The target is a DNA-binding protein from Paracoccaceae, possibly just one domain of it.

Target sequence: MLLNLDEVLDHFAVQSVEGLRHDDLRKRLHVNSSTISLLLRTGIIASKRVRGPRTRYPQSRVSPQELDRFLARYLPLGLMAHALGTQAKHVAARLDKAEVWPIRLPEHCSKIYLHEEAAPIIAI

Starting nanobody, numbered sequentially along the chain: EVQLVESGGGLVQAGGSLRLSCAASGRTSGIFAMGWFRQAPGKERTFVARIGLKKGVTYYADSVKGRFTISRDNAKNTVYLQMNSLKPEDTAIYYCAARDPGLDLFQPYYWGQGTQVTVSS

Backbone model:
Amino acid sequence: MLLNLDEVLDHFAVQSVEGLRHDDLRKRLHVNSSTISLLLRTGIIASKRVRGPRTRYPQSRVSPQELDRFLARYLPLGLMAHALGTQAKHVAARLDKAEVWPIRLPEHCSKIYLHEEAAPIIAI
Amino acid sequence: EVQLVESGGGLVQAGGSLRLSCAASGRTSGIFAMGWFRQAPGKERTFVARIGLKKGVTYYADSVKGRFTISRDNAKNTVYLQMNSLKPEDTAIYYCAARDPGLDLFQPYYWGQGTQVTVSS
């Protein structure tokens, strides 16, 4: 089966125009799925529900601007570790040594820090 | 509930000094850090200084390093901000803030009411 170039380009355009999906957020933020679900459910990351091109059920979509607002206030541990090219436990230990602790989240969620507290310590 | 009450603000000439205090009361046992933010007219609230309550580790915004010192009285649940070599750009409302692990994602700080600091040239 040969893919039509126009169909491939339309697929990319739809993704970029409609905003970021749950899986896009998980990959970009380096947090687990439970954490993305919590952030969307609580409204910490503002979203709107849209029907995707391949599903009948509405799905959350997040604008790039809303993701930028989130990252201006919050820094996930996994994202910081990725940016520094190191393991999350090393970043967490560095922050703990500086008496910077994550915000309160359920134990099964990924760790998230306040940007203003963590960023100066890890210099990103 | 935690309440934070700031004091020590006022009017001072450039080059002068002020000492701000912030007393925490209520259910303070969970607080693990306290600090100061400031808000100049028409601008967003910005970080000034923080002190961890377990080890006493301090951190300062670049704009105040070497001029401001944060300290804590362990027995009184009170933090102080000694502000030396004040400049007109330090003019702002100074807010005390406290970090408590029981607060939610939307409101990770308790905030005080603010105290005005005005630095005249």

Every structure and binding effect described here is a computational prediction, not a measurement.

The first mutant is p.Val57Lys/p.Leu105Trp, and predicted affinity falls sharply. In the parent sequence, CDR2 Val57 rests against target Ala98 and Glu99, while CDR3 Leu105 sits among target Ile44, Ile103 and Leu105 and makes a backbone hydrogen bond to target Tyr74. The mutant has no reliable bound model. Tryptophan may be too bulky for that hydrophobic patch, or lysine a poor replacement for a compact valine, but the two cannot be separated.

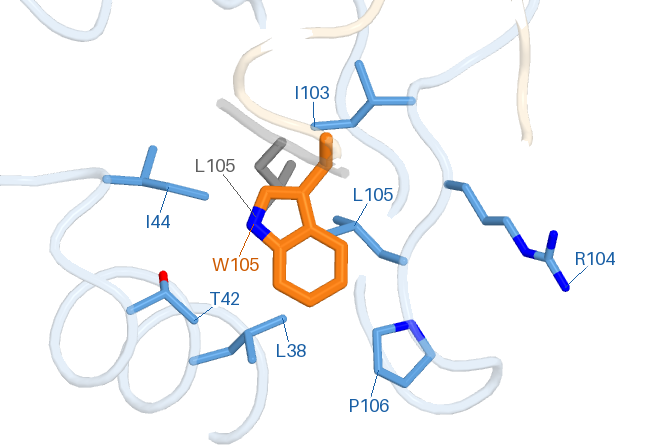
Binder p.Leu105Trp near target Ile44, Ile103 and Leu105, with the old side chain in gray, the new one in orange and target residues in blue. Throughout, dashed lines are the polar contacts of just the one model drawn; the discussion ignores those that don't recur across predictions.

With p.Phe32Tyr/p.Arg99Ser, the predicted effect is strongly negative. CDR1 Phe32 normally lies against target Trp101. CDR3 Arg99 forms a salt bridge with target Glu117, hydrogen-bonds to the Trp101 backbone and contacts Leu114. Serine has neither the reach nor the charge to do all that, which is a plausible explanation, although no dependable pose emerges and the tyrosine may contribute.

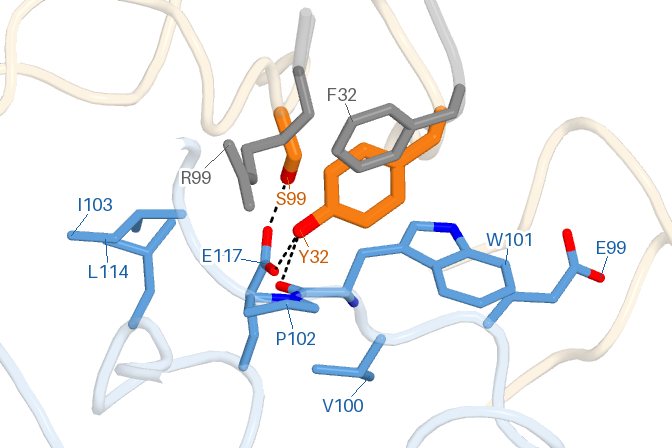
Binder p.Arg99Ser/p.Phe32Tyr with target Trp101, Leu114 and Glu117.

Next comes p.Pro101Lys/p.Asp104Thr, which is predicted to be beneficial. Both positions are in CDR3. Lys101 only grazes target Arg104, as the proline did, and Thr104 brushes the same arginine, whereas the aspartate had no consistent contact. Such faint contacts do not explain the result, though replacing a proline could change the shapes available to the loop. Both substitutions enter the parent sequence.

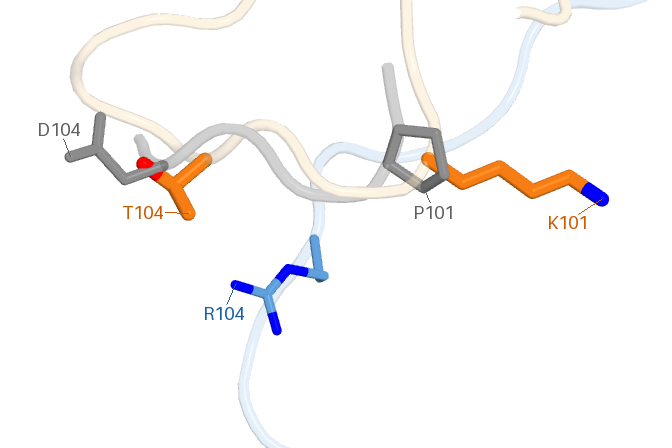
Binder p.Pro101Lys/p.Asp104Thr beside target Arg104.

For p.Lys55Arg/p.Gln107Arg, predicted affinity rises. CDR2 Lys55 contacted target Glu99 and made a backbone hydrogen bond with it. Arginine keeps both and adds a salt bridge to target Asp96 and a hydrogen bond to that residue's backbone, probably because its guanidinium group reaches farther and offers more donors. Binder Arg99 also gains a bond to the backbone of target Pro102. CDR3 position 107 has no lasting contact before or after, so Arg55 is the likelier contributor, though it is not tested alone. Both are carried forward.

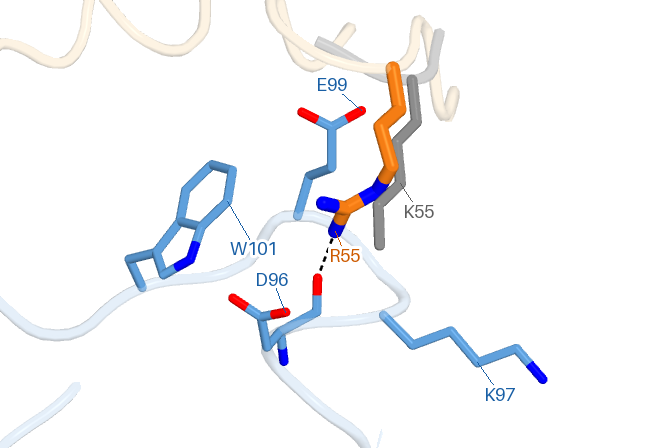
Binder p.Lys55Arg with target Asp96, Lys97, Glu99 and Trp101.

The mutant p.Phe32Ile/p.Gly102Asp gives a predicted loss. Ile32 still touches target Trp101, and CDR3 Asp102 forms a salt bridge with target Arg104, which glycine hardly reached. Binder Leu103 and Arg99 gain hydrogen bonds to the target backbone, but Arg99 loses its contact with target Leu114. An aliphatic side chain may suit the tryptophan less than a flat ring does, or the loop may need glycine's flexibility. Added polar contacts are not enough here, and the parent sequence stays.

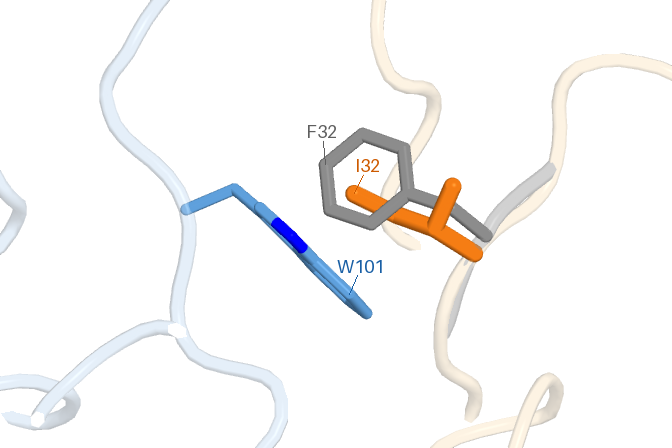
Binder p.Phe32Ile next to target Trp101.

Combining p.Arg99Val/p.Thr104Asp is predicted to be severely harmful. The arginine linked target Pro102, Leu114 and Glu117, while Thr104 was only at the fringe of target Arg104. No convincing complex is obtained. Since earlier designs bind in the models with Asp104, suspicion falls mainly on valine, which, like serine, is short and cannot pair with target Glu117.

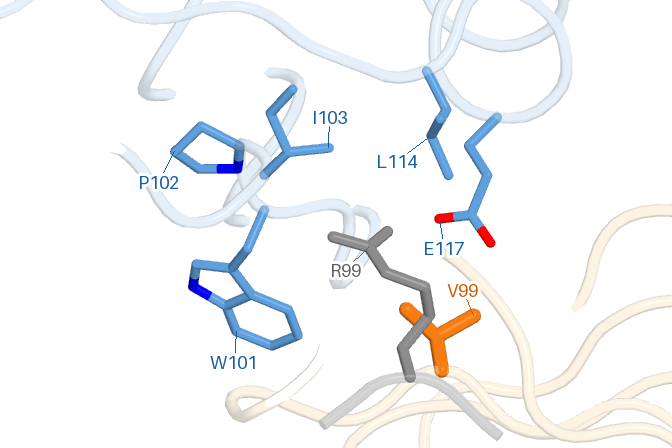
Binder p.Arg99Val with target Pro102, Leu114 and Glu117.

With p.Ile31Leu/p.Arg55Lys, predicted affinity falls. CDR1 position 31 makes no stable contact with either side chain. Lys55 retains the interactions with target Glu99 but gives up both bonds to Asp96, while binder Arg99 picks up a bond to the target Trp101 backbone. Losing Asp96 is the most visible cost, suggesting that positive charge alone does not reproduce what arginine does here.

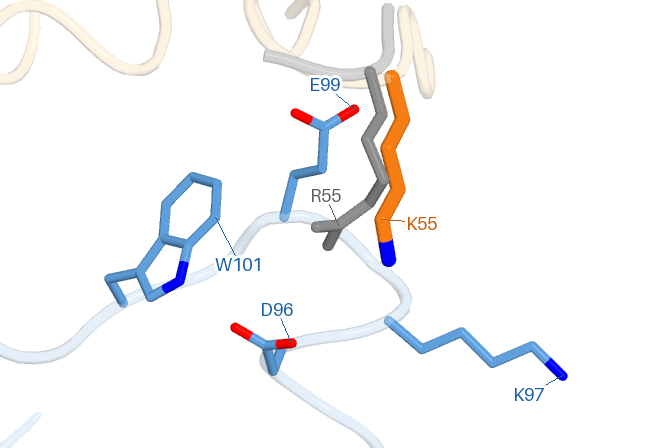
Binder p.Arg55Lys with target Asp96, Lys97, Glu99 and Trp101.

The pair p.Gly52Leu/p.Arg55Glu produces a large predicted loss. CDR2 Gly52 lies at the edge of target Glu99, and Arg55 engages both that residue and Asp96. The mutant cannot be placed on the target with confidence. Glutamate would put a negative charge beside two acids, and leucine could crowd a loop that approaches closely enough for backbone hydrogen bonding. Either might be responsible.

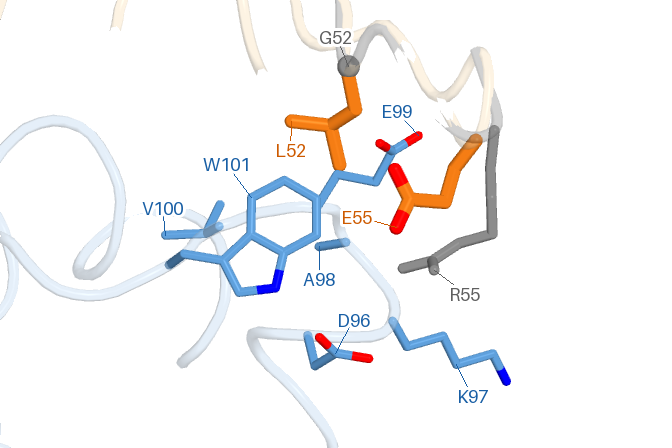
Binder p.Arg55Glu/p.Gly52Leu laid onto the earlier design's pose, near target Asp96, Ala98 and Glu99.

Then p.Tyr59Phe/p.Lys101Tyr is predicted to be deleterious. CDR2 Tyr59 rested on target Pro120, and phenylalanine contacts both Pro120 and Ile121. Binder Tyr101, like the lysine, scarcely meets target Arg104. The substituted positions therefore offer little explanation. The one visible loss is indirect, as binder Arg99 no longer bonds to the backbone of target Pro102.

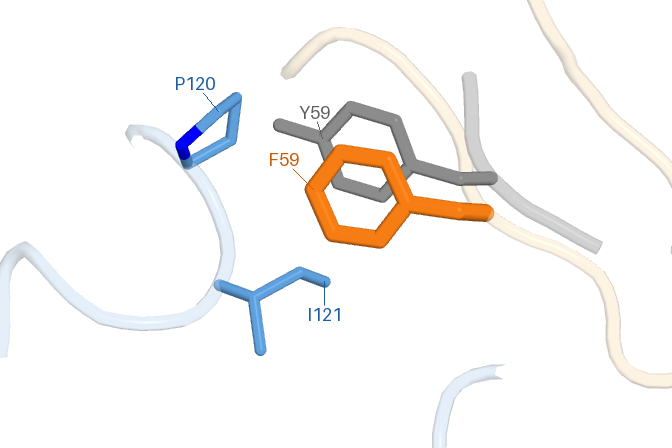
Binder p.Tyr59Phe against target Pro120 and Ile121.

For p.Phe32Tyr/p.Arg55Lys, predicted affinity falls steeply. Tyr32 keeps the contact with target Trp101 and adds a hydrogen bond to its backbone, while Lys55 again lets go of target Asp96. Binder Arg99 switches its backbone partner from target Pro102 to Trp101. The predicted drop exceeds that of p.Ile31Leu/p.Arg55Lys, hinting that the tyrosine hydroxyl is unwelcome despite its new bond.

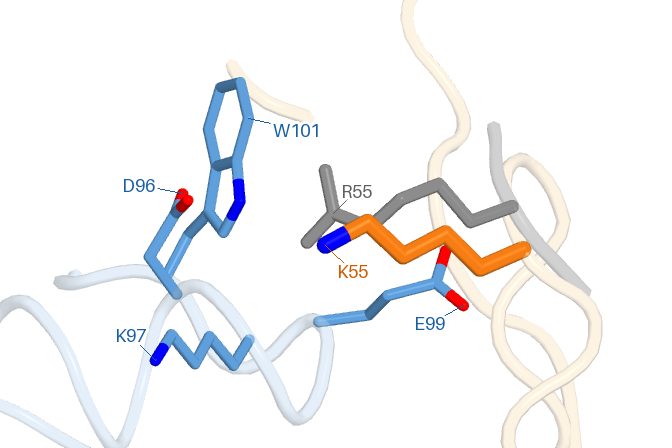
Binder p.Arg55Lys shown among target Asp96, Lys97, Glu99 and Trp101.

The double reversion p.Arg55Lys/p.Lys101Pro has a strongly negative predicted effect. The bonds from position 55 to target Asp96 disappear, and binder Arg99 again trades target Pro102 for Trp101. Proline at binder position 101 is as marginal to target Arg104 as lysine was. Both replacements of Lys101 coincide with loss of the Pro102 bond, so it may help shape CDR3, but that bond is also lost in the preceding mutant, which keeps Lys101.

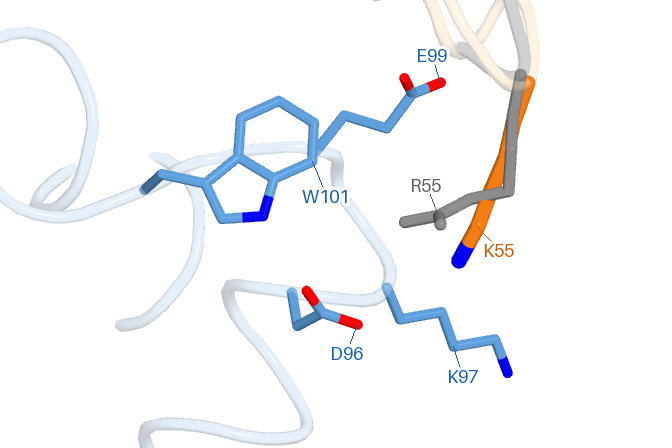
The p.Arg55Lys substitution in the binder, near target Asp96 and Glu99.

With p.Phe106Gly/p.Pro108Glu, the predicted effect is positive. In CDR3, Phe106 lay against target Thr42 and Ile44, and Pro108 against Leu114. Glu108 keeps the Leu114 contact, adds Tyr74 and Ile103, hydrogen-bonds to Tyr74 and forms a salt bridge with target Arg73. Gly106 gives up the ring's packing but takes over the backbone bond to Tyr74 from binder Leu105, and Thr104 gains a bond to the target Arg104 backbone. Exchanging a bulky ring and a rigid proline plausibly lets the loop settle with its new acid beside a target arginine. The two substitutions join the parent sequence together.

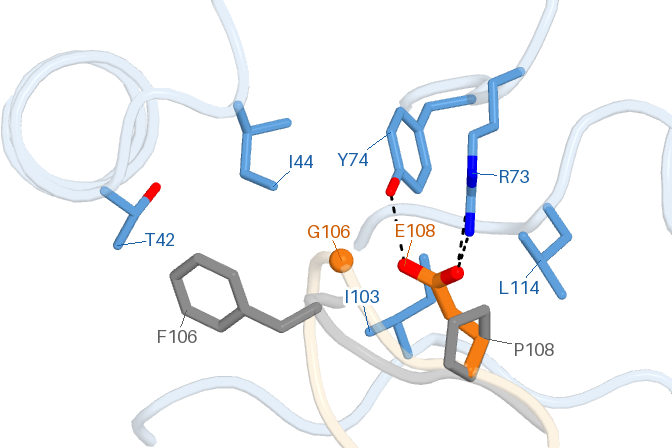
Binder p.Pro108Glu/p.Phe106Gly with target Thr42, Ile44, Arg73, Tyr74, Ile103 and Leu114.

The mutant p.Tyr59Ile/p.Leu105Ala is predicted to be roughly neutral. Binder Leu105 by now contacts target Leu38, Leu39, Ile44, Tyr74, Ile103 and Leu105. Alanine keeps only the last two, but adds a main-chain hydrogen bond with target Arg104. Ile59 retains target Pro120 and Ile121 and also reaches Glu117. Elsewhere, binder Arg50 gains bonds to the target backbone, while Thr104 and Tyr109 each lose a hydrogen bond. These changes may offset one another, so leucine appears replaceable in this setting. The parent sequence is retained.

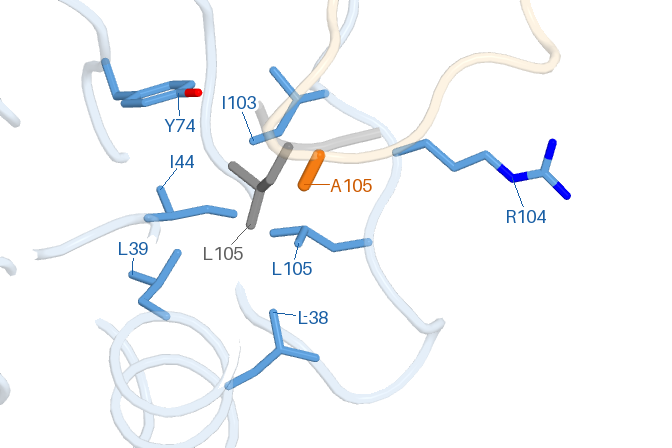
Binder p.Leu105Ala with target Leu38, Leu39, Ile44, Tyr74, Ile103 and Leu105.

For p.Gly52Leu/p.Tyr59Phe, there is a large predicted loss. Leu52 just skims target Ala98, where glycine skimmed Glu99, and Phe59 holds target Pro120 but not Ile121. Despite some new packing by binder Lys54 and Lys101, Lys54 loses its backbone bond to target Glu99, Arg55 its bond to the Asp96 backbone, and framework Phe37 its contact with Glu116. This looks like displacement of CDR2 by the leucine, consistent with the other Leu52 mutant, although Phe59 has also appeared in a predicted loss before.

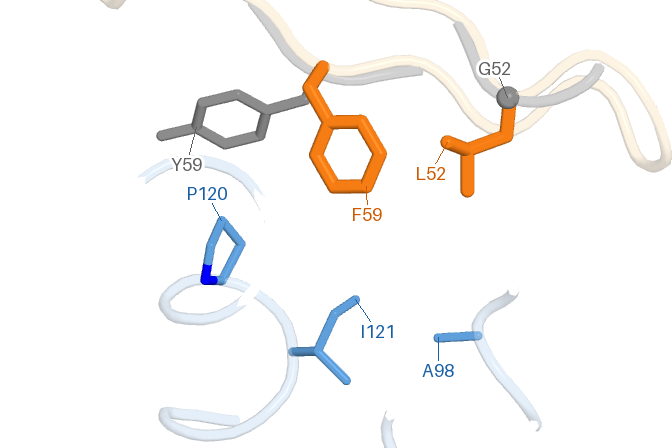
Binder p.Tyr59Phe/p.Gly52Leu near target Ala98, Pro120 and Ile121, with the old binder laid onto the new pose.

With p.Arg55Lys/p.Tyr59Arg, predicted affinity is essentially unchanged. Lys55 loses target Asp96 as before. Arg59 keeps target Pro120, drops Ile121 and hydrogen-bonds to the Glu116 backbone. Binder Arg50 gains a salt bridge with target Glu117 and a bond to the Glu99 backbone, and Arg99 bonds to the Trp101 backbone, while Tyr109 loses its bond to Glu117. The new polar contacts may compensate for Asp96, or Arg55 may matter less with the remodelled CDR3. Neither substitution is kept.

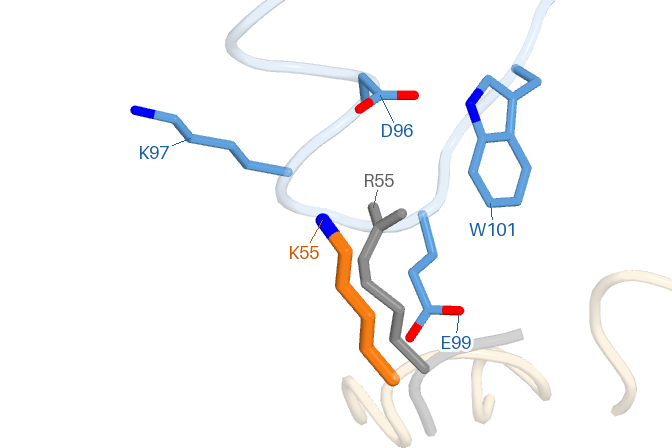
Binder p.Arg55Lys alongside target Asp96, Lys97, Glu99 and Trp101.

The best design overall is p.Lys55Arg/p.Pro101Lys/p.Asp104Thr/p.Phe106Gly/p.Gln107Arg/p.Pro108Glu. Its predicted affinity is far above that of the starting nanobody, and its interface is modelled with confidence.

Final sequence: EVQLVESGGGLVQAGGSLRLSCAASGRTSGIFAMGWFRQAPGKERTFVARIGLKRGVTYYADSVKGRFTISRDNAKNTVYLQMNSLKPEDTAIYYCAARDKGLTLGREYYWGQGTQVTVSS

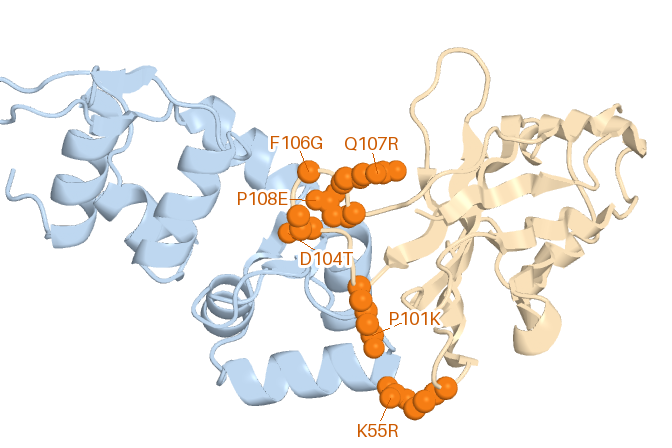
The whole final complex, with the target in pale blue, the binder in pale orange and side chains that differ from the start as orange spheres.

Bearing in mind that every substitution is tested as part of a pair, the predictions favor a binder that meets this target's charges with long, oppositely charged side chains. That means Arg99 for target Glu117, Glu108 for target Arg73 and neighboring Tyr74, and preferably Arg55 for target Asp96. They also favor close backbone approaches, with binder residues 54 to 57 along target Glu99, Gly52 leaving room nearby, and Gly106 at target Tyr74. Phe32 is the preferred partner for target Trp101, and binder Arg50 and Tyr109 cover target Glu116 and Glu117.

There is more latitude at binder position 105, where leucine or alanine can face the hydrophobic patch, and at 59, where tyrosine, isoleucine and arginine each work beside target Pro120 in some combination. Lys101, Thr104 and Arg107 accompany predicted gains, though their own roles are unclear. The predictions argue against short, uncharged residues at binder position 99, bulk at 52 and an acid at 55, and more tentatively against tryptophan at 105, lysine at 57, phenylalanine at 59 and replacing Phe32.